# Fitting a minibinder to the DRBM domain of Legionella ribonuclease 3

A tyrosine on a β-strand marked the middle of this site, offering both a broad ring to lean against and a backbone open to hydrogen bonding. It belonged to the target, the double-stranded RNA-binding (DRBM) domain of ribonuclease 3 from Legionella pneumophila.

Target sequence: DAKTQLQEFLQASKFALPEYVLTKIEGDEHAQIFHVTCTIEGVSQVAYGTGPNRRKAEQLAAKAMLEQLQG

Starting minibinder, 81 residues: SNLSKKEKKLAKLIKKLYKLFLKDFIEYLKKKKIKPSKSFVLANVRFVTYETTKEEAKKLGISKKRHKEIAKEVFEELESQ

A model of the two together, with the target as the first chain:
Amino acid sequence: DAKTQLQEFLQASKFALPEYVLTKIEGDEHAQIFHVTCTIEGVSQVAYGTGPNRRKAEQLAAKAMLEQLQG
Amino acid sequence: SNLSKKEKKLAKLIKKLYKLFLKDFIEYLKKKKIKPSKSFVLANVRFVTYETTKEEAKKLGISKKRHKEIAKEVFEELESQ
């Protein structure tokens, strides 16, 4: 999954592990959108993820970060 | 070309979420005093908007190819404003 791929990429590149912060939860009990940011100490890029729960939002944030670092 | 009723429903959702996610991400960046490139912000928002609407597209019976086409058209429309 994307979180594992990002962790492996960062370790191979000798960067710190990623930090995921839940910044917002919107919507009703049945239509929640979780907002997460992904940051890495010493890396200027910031990635953003969303999803129906925290885990999914973190996965999308990690995938967005990978795209920024590998793209 | 004309969008079907289901495709119009998907496009409306994509537009709503794009605006929401862009606003929220920009607000976060301003709060943290981070100034990333506009291209990074837009690419990220397009990506999460597309990914977050996959389940609704599937529920509506809209193909992956058609979903991508609709999303691209919506993003271009919003970004031209």

All structures and outcomes here were computed, and none was checked by experiment.

That tyrosine was target Y48. The binder's first helix lay across the target's strands, while its second reached from Y48 to the target helix bearing L60, K63 and A64. Each candidate added binder substitutions to the current lead, the best design up to that point.

## Candidate 1: F25->L, Y28->W, F47->Y

In the binder's first helix, F25 rested against target V46 and Y48, while Y28 touched target T23 and hydrogen-bonded to T37. In the second, F47 covered target L60, K63 and A64. After these substitutions, the binder was predicted to bind far more loosely. No reliable bound arrangement emerged, and the blame could not be divided among the three.

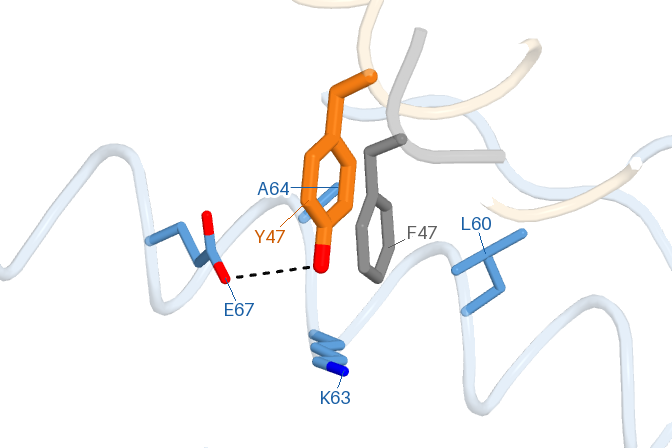
Binder F47->Y beside target L60, K63, A64 and E67, with the old side chain gray, the new one orange and target residues blue. The close-ups each come from a single predicted structure, whose polar contacts are dashed; the text follows the consensus of the predictions, so the two can differ.

## Candidate 2: D24->R, Y28->T

Binder D24 formed a salt bridge with target K24 and touched H35, close to the like-charged E26. Binder Y28 reached target T23 and T37. With arginine and threonine introduced, computed affinity fell sharply, and the binder's placement became uncertain. Arginine may have repelled target K24, or threonine may have been too short to replace the ring.

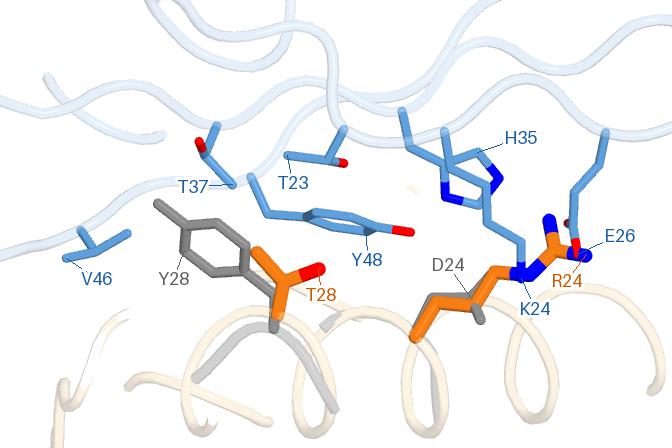
Binder D24->R and Y28->T, laid onto the earlier pose, near target T23, K24, E26, H35 and T37.

## Candidate 3: F25->M, N44->S

Both original residues met target Y48: binder F25 lay against it and target V46, and N44, in the binder's second helix, hydrogen-bonded to its backbone. This variant's affinity was estimated to be far lower than that of the current lead. Its contacts could not be read reliably. Serine might have fallen short of the backbone, and flexible methionine might have been a poor substitute for a flat ring.

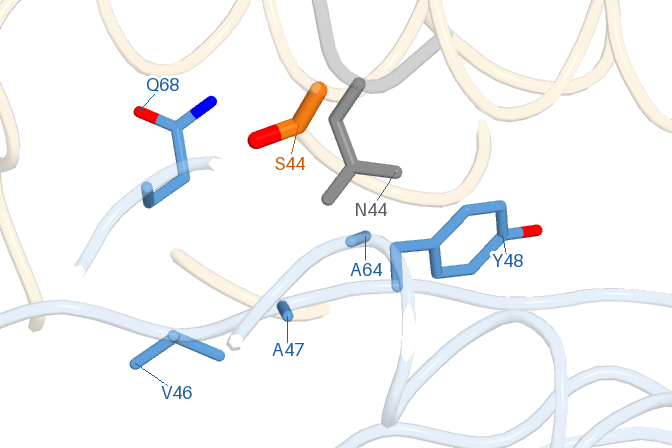
Binder N44->S with target V46, A47, Y48, A64 and Q68.

## Candidate 4: F21->T, F47->D

F21, in the binder's first helix, sat among target I33, H35, Y48 and T50, while binder F47 faced the target helix. With both rings replaced, predicted affinity dropped steeply, leaving no well-defined complex. Small polar groups probably covered these surfaces poorly, though neither substitution was tested separately.

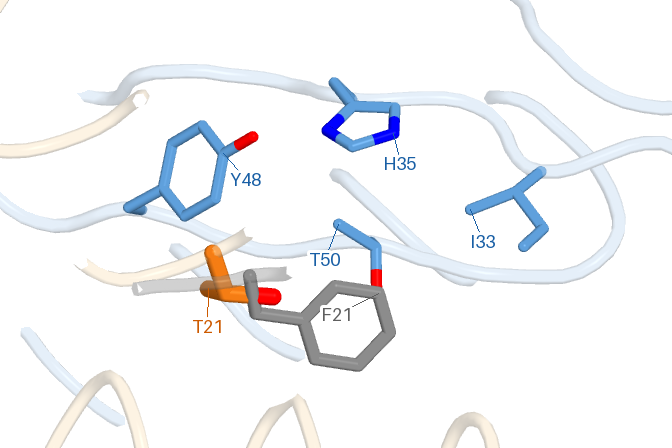
Binder F21->T among target I33, H35, Y48 and T50.

## Candidate 5: F21->W

Here the only change enlarged the binder ring that lay against target I33, H35, Y48 and T50. Applied to this binder, F21->W was predicted to be highly detrimental to binding. The variant found no convincing position on the target. Since tryptophan is also aromatic and hydrophobic, size and shape probably mattered here too.

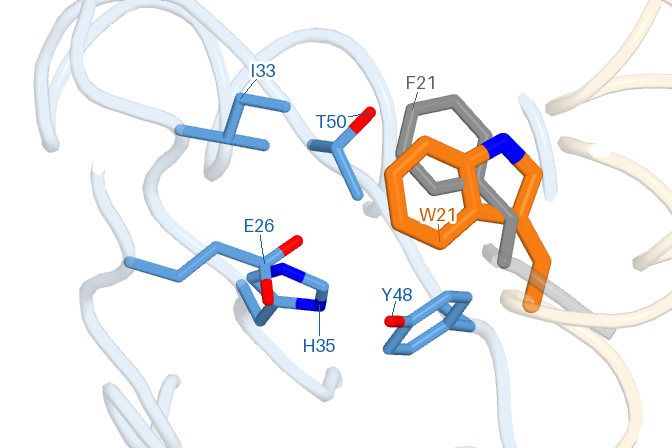
Binder F21->W near target E26, I33, H35, Y48 and T50.

## Candidate 6: F21->W, F40->Y, F47->K

Binder F21 faced the target's strands, F40 in the second helix touched target loop residue Q45, and binder F47 met target L60, K63 and A64. The modelled interaction lost a great deal of strength against the current lead, with no dependable geometry. F21->W had done similar damage alone, so little could be learned about its companions.

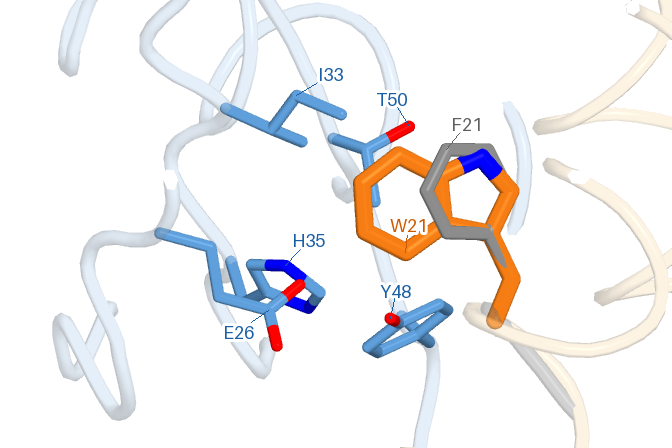
Binder F21->W, superimposed on the earlier pose, with target I33, H35, Y48 and T50.

## Candidate 7: F25->Y, T52->I

Binder F25 leaned on target V46 and Y48, and T52, in the binder's second helix, hydrogen-bonded to target T50. After this pair of substitutions, the binder was expected to bind more tightly, and it became the current lead.

Y25 stayed against target Y48 and added a hydrogen bond to the backbone of V46. I52 exchanged the polar bond for contact with target I33, T50 and G51, while binder F40 picked up target A47. The gain could have come from the new bond, the wider nonpolar coverage or both.

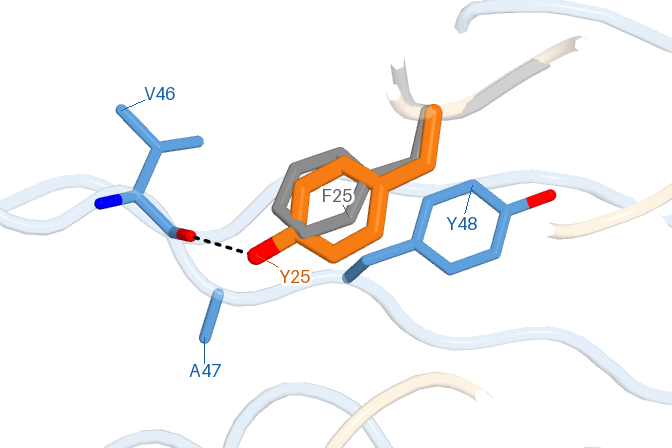
Binder F25->Y alongside target V46, A47 and Y48.

## Candidate 8: P36->E

P36, in the loop between the binder's first two helices, had no consistent contact with the target. With glutamate introduced, predicted affinity fell. Yet E36 touched target Q45 and hydrogen-bonded to the backbone of V46, so the contacts did not explain the loss. Proline's rigidity may have helped shape the loop in this design.

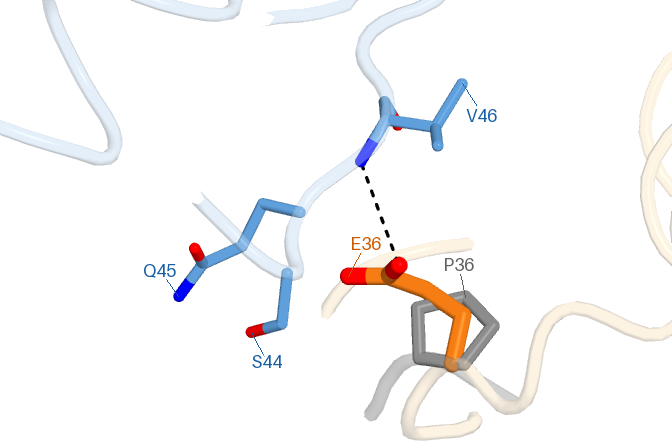
Binder P36->E next to target S44, Q45 and V46.

## Candidate 9: N44->L

Binder N44 both touched target Y48 and hydrogen-bonded to its backbone. The leucine variant's affinity was estimated to be far below that of the current lead, and its docking was unresolved. Leucine is roughly the size of asparagine, but its side chain cannot hydrogen-bond. It probably left a backbone polar group covered and without a partner, which is costly.

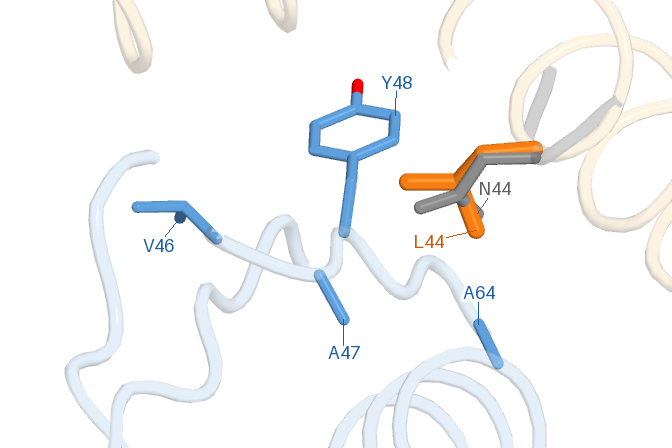
Binder N44->L, overlaid on the earlier pose, with target V46, A47, Y48 and A64.

## Candidate 10: F21->D

This substitution put a small acid where the binder's ring had met target I33, H35, Y48 and T50. The binder was modified only here, and its computed affinity plunged. No trustworthy complex remained. Together with the tryptophan result, this suggested a need for a nonpolar group of about phenylalanine's size.

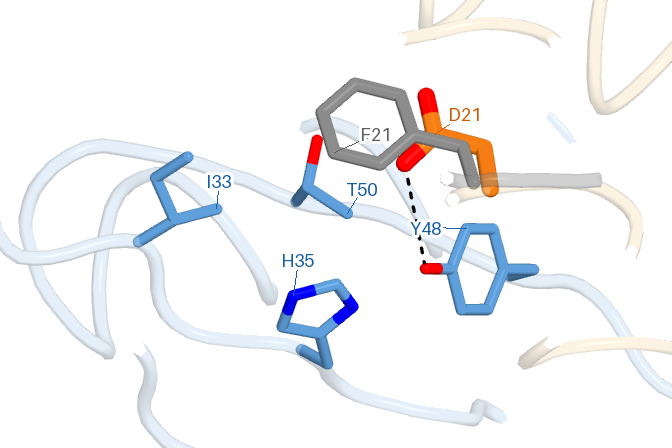
Binder F21->D facing target I33, H35, Y48 and T50.

## Candidate 11: Y25->F, N44->S, E51->R

Binder Y25 and N44 hydrogen-bonded to the target backbone at V46 and Y48 respectively, and E51, in the binder's second helix, touched target L60. The combination was predicted to be severely detrimental to binding, and gave no clear binding mode. As in candidate 3, serine may have lost the backbone bond. Arginine may also have brought unwelcome positive charge near target K63.

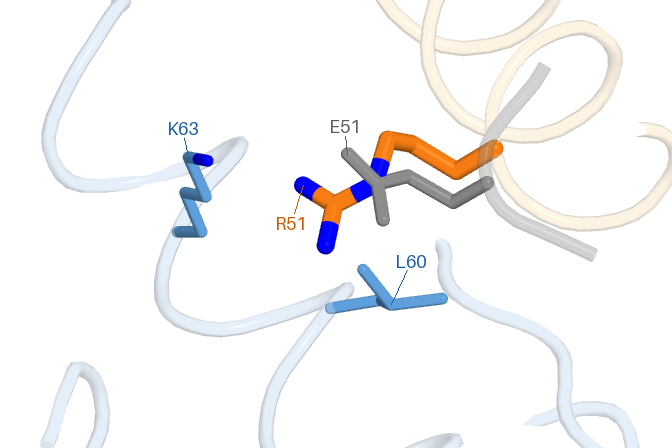
Binder E51->R beside target L60 and K63.

## Candidate 12: D24->N, Y25->F, P36->E

Binder D24 paired with target K24 and touched H35, but lay near the acidic E26. Binder Y25 bonded to the backbone of target V46, and binder P36 had no lasting partner. The modelled interaction gained strength over the current lead, and all three substitutions were carried forward.

N24 kept target H35 while shedding both the salt bridge and the like-charge pairing. F25 again rested on target V46 and Y48, and E36 bonded to the backbone of target V46. Elsewhere, binder E51 regained its salt bridge with target K63, binder F47 and V48 reached target E67 and T50 respectively, and contacts with target I33 and A47 disappeared.

Because P36->E alone had hurt, relief of repulsion at binder position 24 was a plausible explanation, though no variant isolated it.

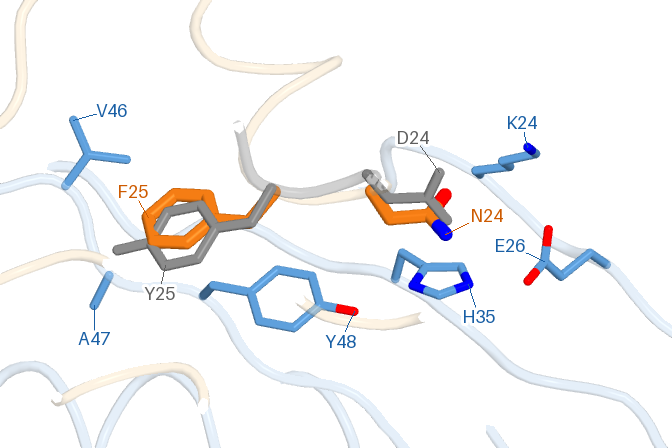
Binder D24->N and Y25->F with target K24, E26, H35, V46 and Y48.

## Candidate 13: E51->K

Binder E51 now lay against target L60 and formed a salt bridge with K63. After this charge reversal, the binder was predicted to bind much more loosely, and it could not be placed with confidence. The likeliest reason was that attraction to target K63 had turned into repulsion.

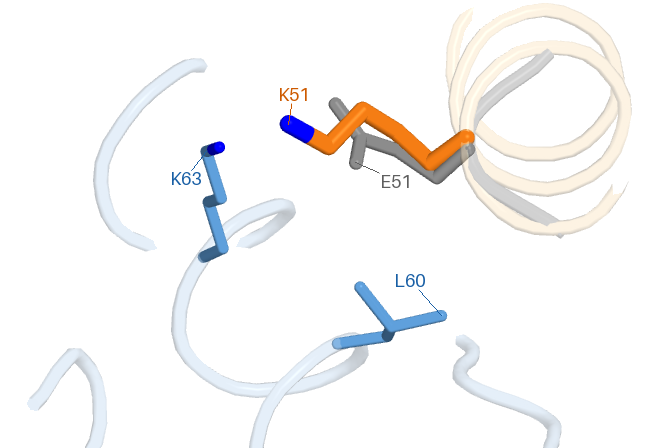
Binder E51->K, laid onto the earlier pose, near target L60 and K63.

## Candidate 14: A11->V, N24->T, F40->E

A11, in the binder's first helix, made no regular target contact. Binder N24 touched target H35, and binder F40 touched target Q45. With the three substitutions introduced, computed affinity fell a long way, and no credible complex was left to inspect. Both β-branched replacements could have strained the first helix, but the cause remained open.

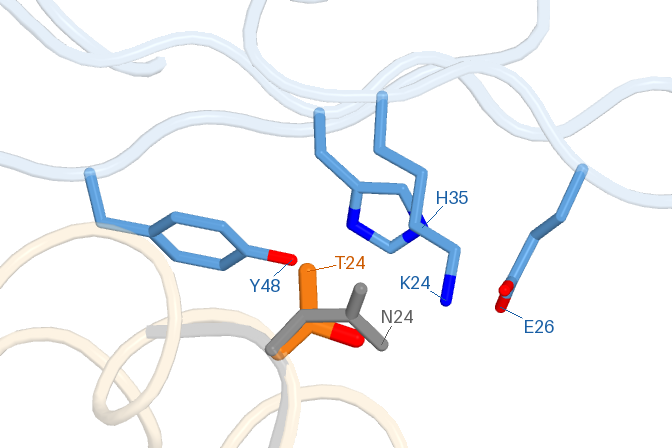
Binder N24->T, superimposed on the earlier pose, with target K24, E26, H35 and Y48.

## Candidate 15: F47->L

Binder F47 sat on the target helix at K63, A64 and E67. The leucine variant's affinity was estimated to be higher than that of the current lead, which it replaced.

L47 touched the same target residues. Binder N24 gained a hydrogen bond to target K24, while binder Y28 lost its bond to target T37 and binder L29 left target V46. These exchanges did not clearly explain the gain. Leucine may simply have fitted more comfortably over the small target A64 while keeping the contact nonpolar.

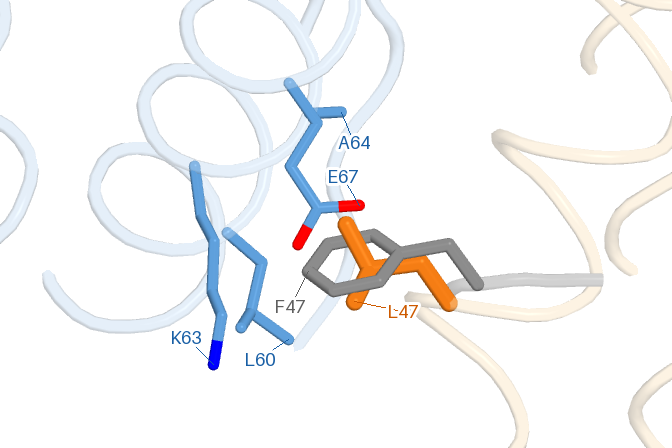
Binder F47->L against target L60, K63, A64 and E67.

## Candidate 16: F25->R, E36->K, E51->D

Binder F25 covered target V46 and Y48, binder E36 bonded to the target backbone at V46, and binder E51 met target L60 and K63. Once the binder was modified at all three, its predicted affinity fell drastically and its orientation became unclear. Arginine probably suited the hydrophobic patch poorly, and aspartate may have lacked the reach for target K63.

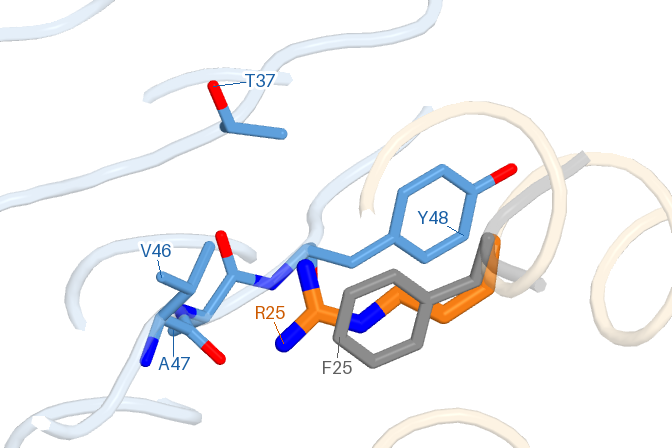
Binder F25->R, overlaid on the earlier pose, near target T37, V46, A47 and Y48.

## Candidate 17: N24->T, F40->K, N44->Q

Binder N24 bonded to target K24 and touched H35, binder F40 lay against target Q45 and Q68, and binder N44 held the backbone of target Y48. Together, the substitutions were predicted to be very harmful to binding.

T24 kept only target H35, and K40 found no stable partner. Q44 bonded to the target backbone at both V46 and Y48, while binder E36 lost its bond to V46. Other contacts shifted both ways: binder Y28 recovered its bond to target T37, for example, and binder I52 left target L60. The longer glutamine may have displaced the second helix, although the other substitutions could equally have contributed.

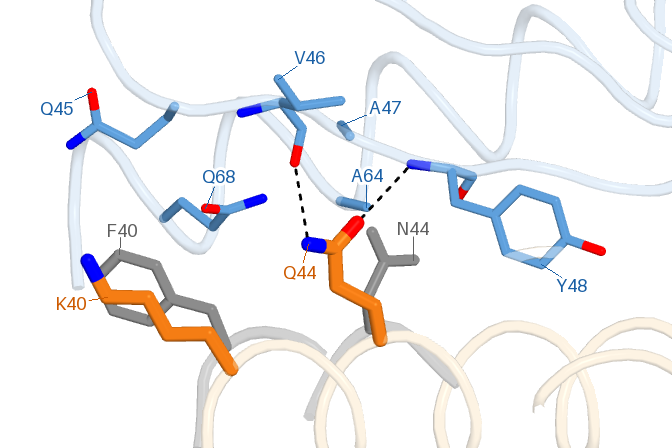
Binder N44->Q and F40->K with target Q45, V46, Y48 and Q68.

## Candidate 18: V48->T, I52->L

In the binder's second helix, V48 touched target Y48 and T50, and I52 touched target T50 and L60. The variant's modelled interaction lost strength against the current lead.

T48 stayed on target Y48 and hydrogen-bonded to both the side chain and backbone of T50, while L52 touched only target G51. Binder F21 regained target I33, but binder F40 lost target Q45 and binder L47 lost target E67. The new bonds perhaps failed to repay the cost of stripping water from a hydroxyl, or leucine fitted less well than isoleucine.

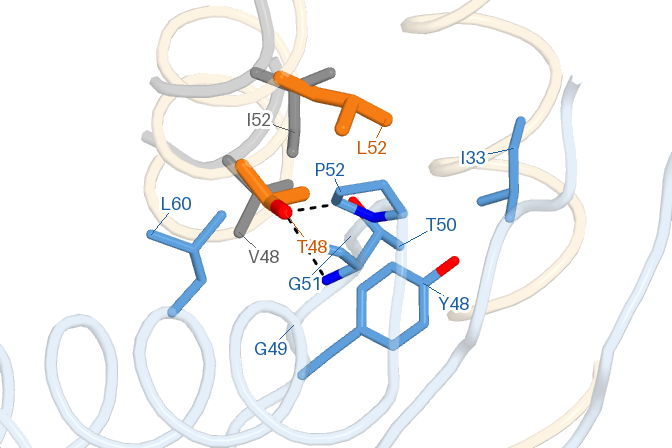
Binder V48->T and I52->L near target Y48, T50, G51 and L60.

## Candidate 19: F40->A

Binder F40 rested against target Q45 and Q68. After it was trimmed to alanine, the binder was expected to bind about as before, so the current lead was kept. A40 made no persistent contact, and binder E36 lost its bond to the backbone of target V46. Apparently neither the ring nor that bond contributed much.

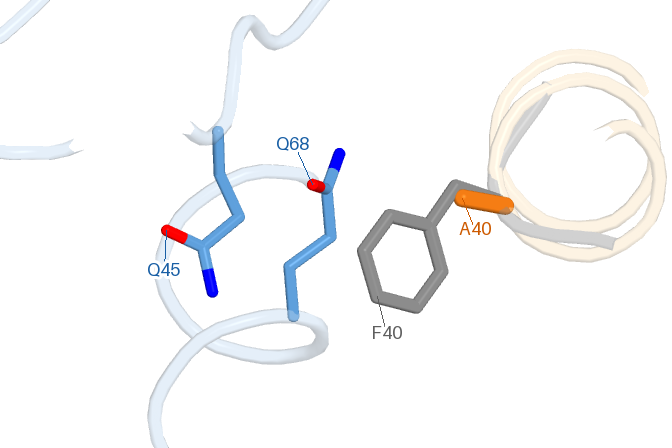
Binder F40->A beside target Q45 and Q68.

## The resulting design and what the target favored

Candidate 15 was the best overall, with predicted binding far stronger than at the start. It carried D24->N, P36->E, F47->L and T52->I, position 25 having returned to phenylalanine.

Final sequence: SNLSKKEKKLAKLIKKLYKLFLKNFIEYLKKKKIKESKSFVLANVRLVTYEITKEEAKKLGISKKRHKEIAKEVFEELESQ

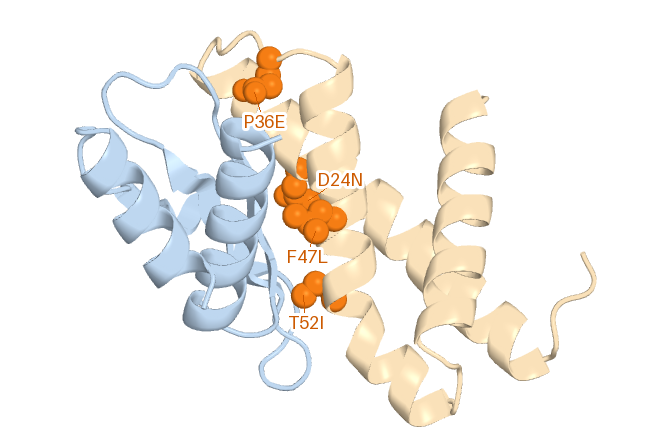
The whole final complex, with the target pale blue, the binder pale orange and side chains that differ from the start as orange spheres.

The predictions favored a nonpolar cluster around target Y48, built from binder F21, F25 and V48, with binder N44 hydrogen-bonding to the strand's backbone. Single substitutions gave the clearest support for phenylalanine at 21 and a hydrogen-bonding asparagine at 44. Both phenylalanine and tyrosine appeared at 25 in improved designs.

Against the target helix, they favored leucine at binder position 47 and glutamate at 51, the latter paired with target K63. Neutral asparagine at binder position 24 and isoleucine at 52 were less certain preferences, since each arrived with other substitutions. Binder Y28 was never changed alone, and the ring of F40 appeared dispensable.

The predictions argued against tryptophan or aspartate at binder position 21, leucine at 44 and positive charge at 51. They also gave little reason to chase hydrogen bonds for their own sake: candidates 8, 17 and 18 each made a new one to the target backbone, and each was predicted to bind more weakly.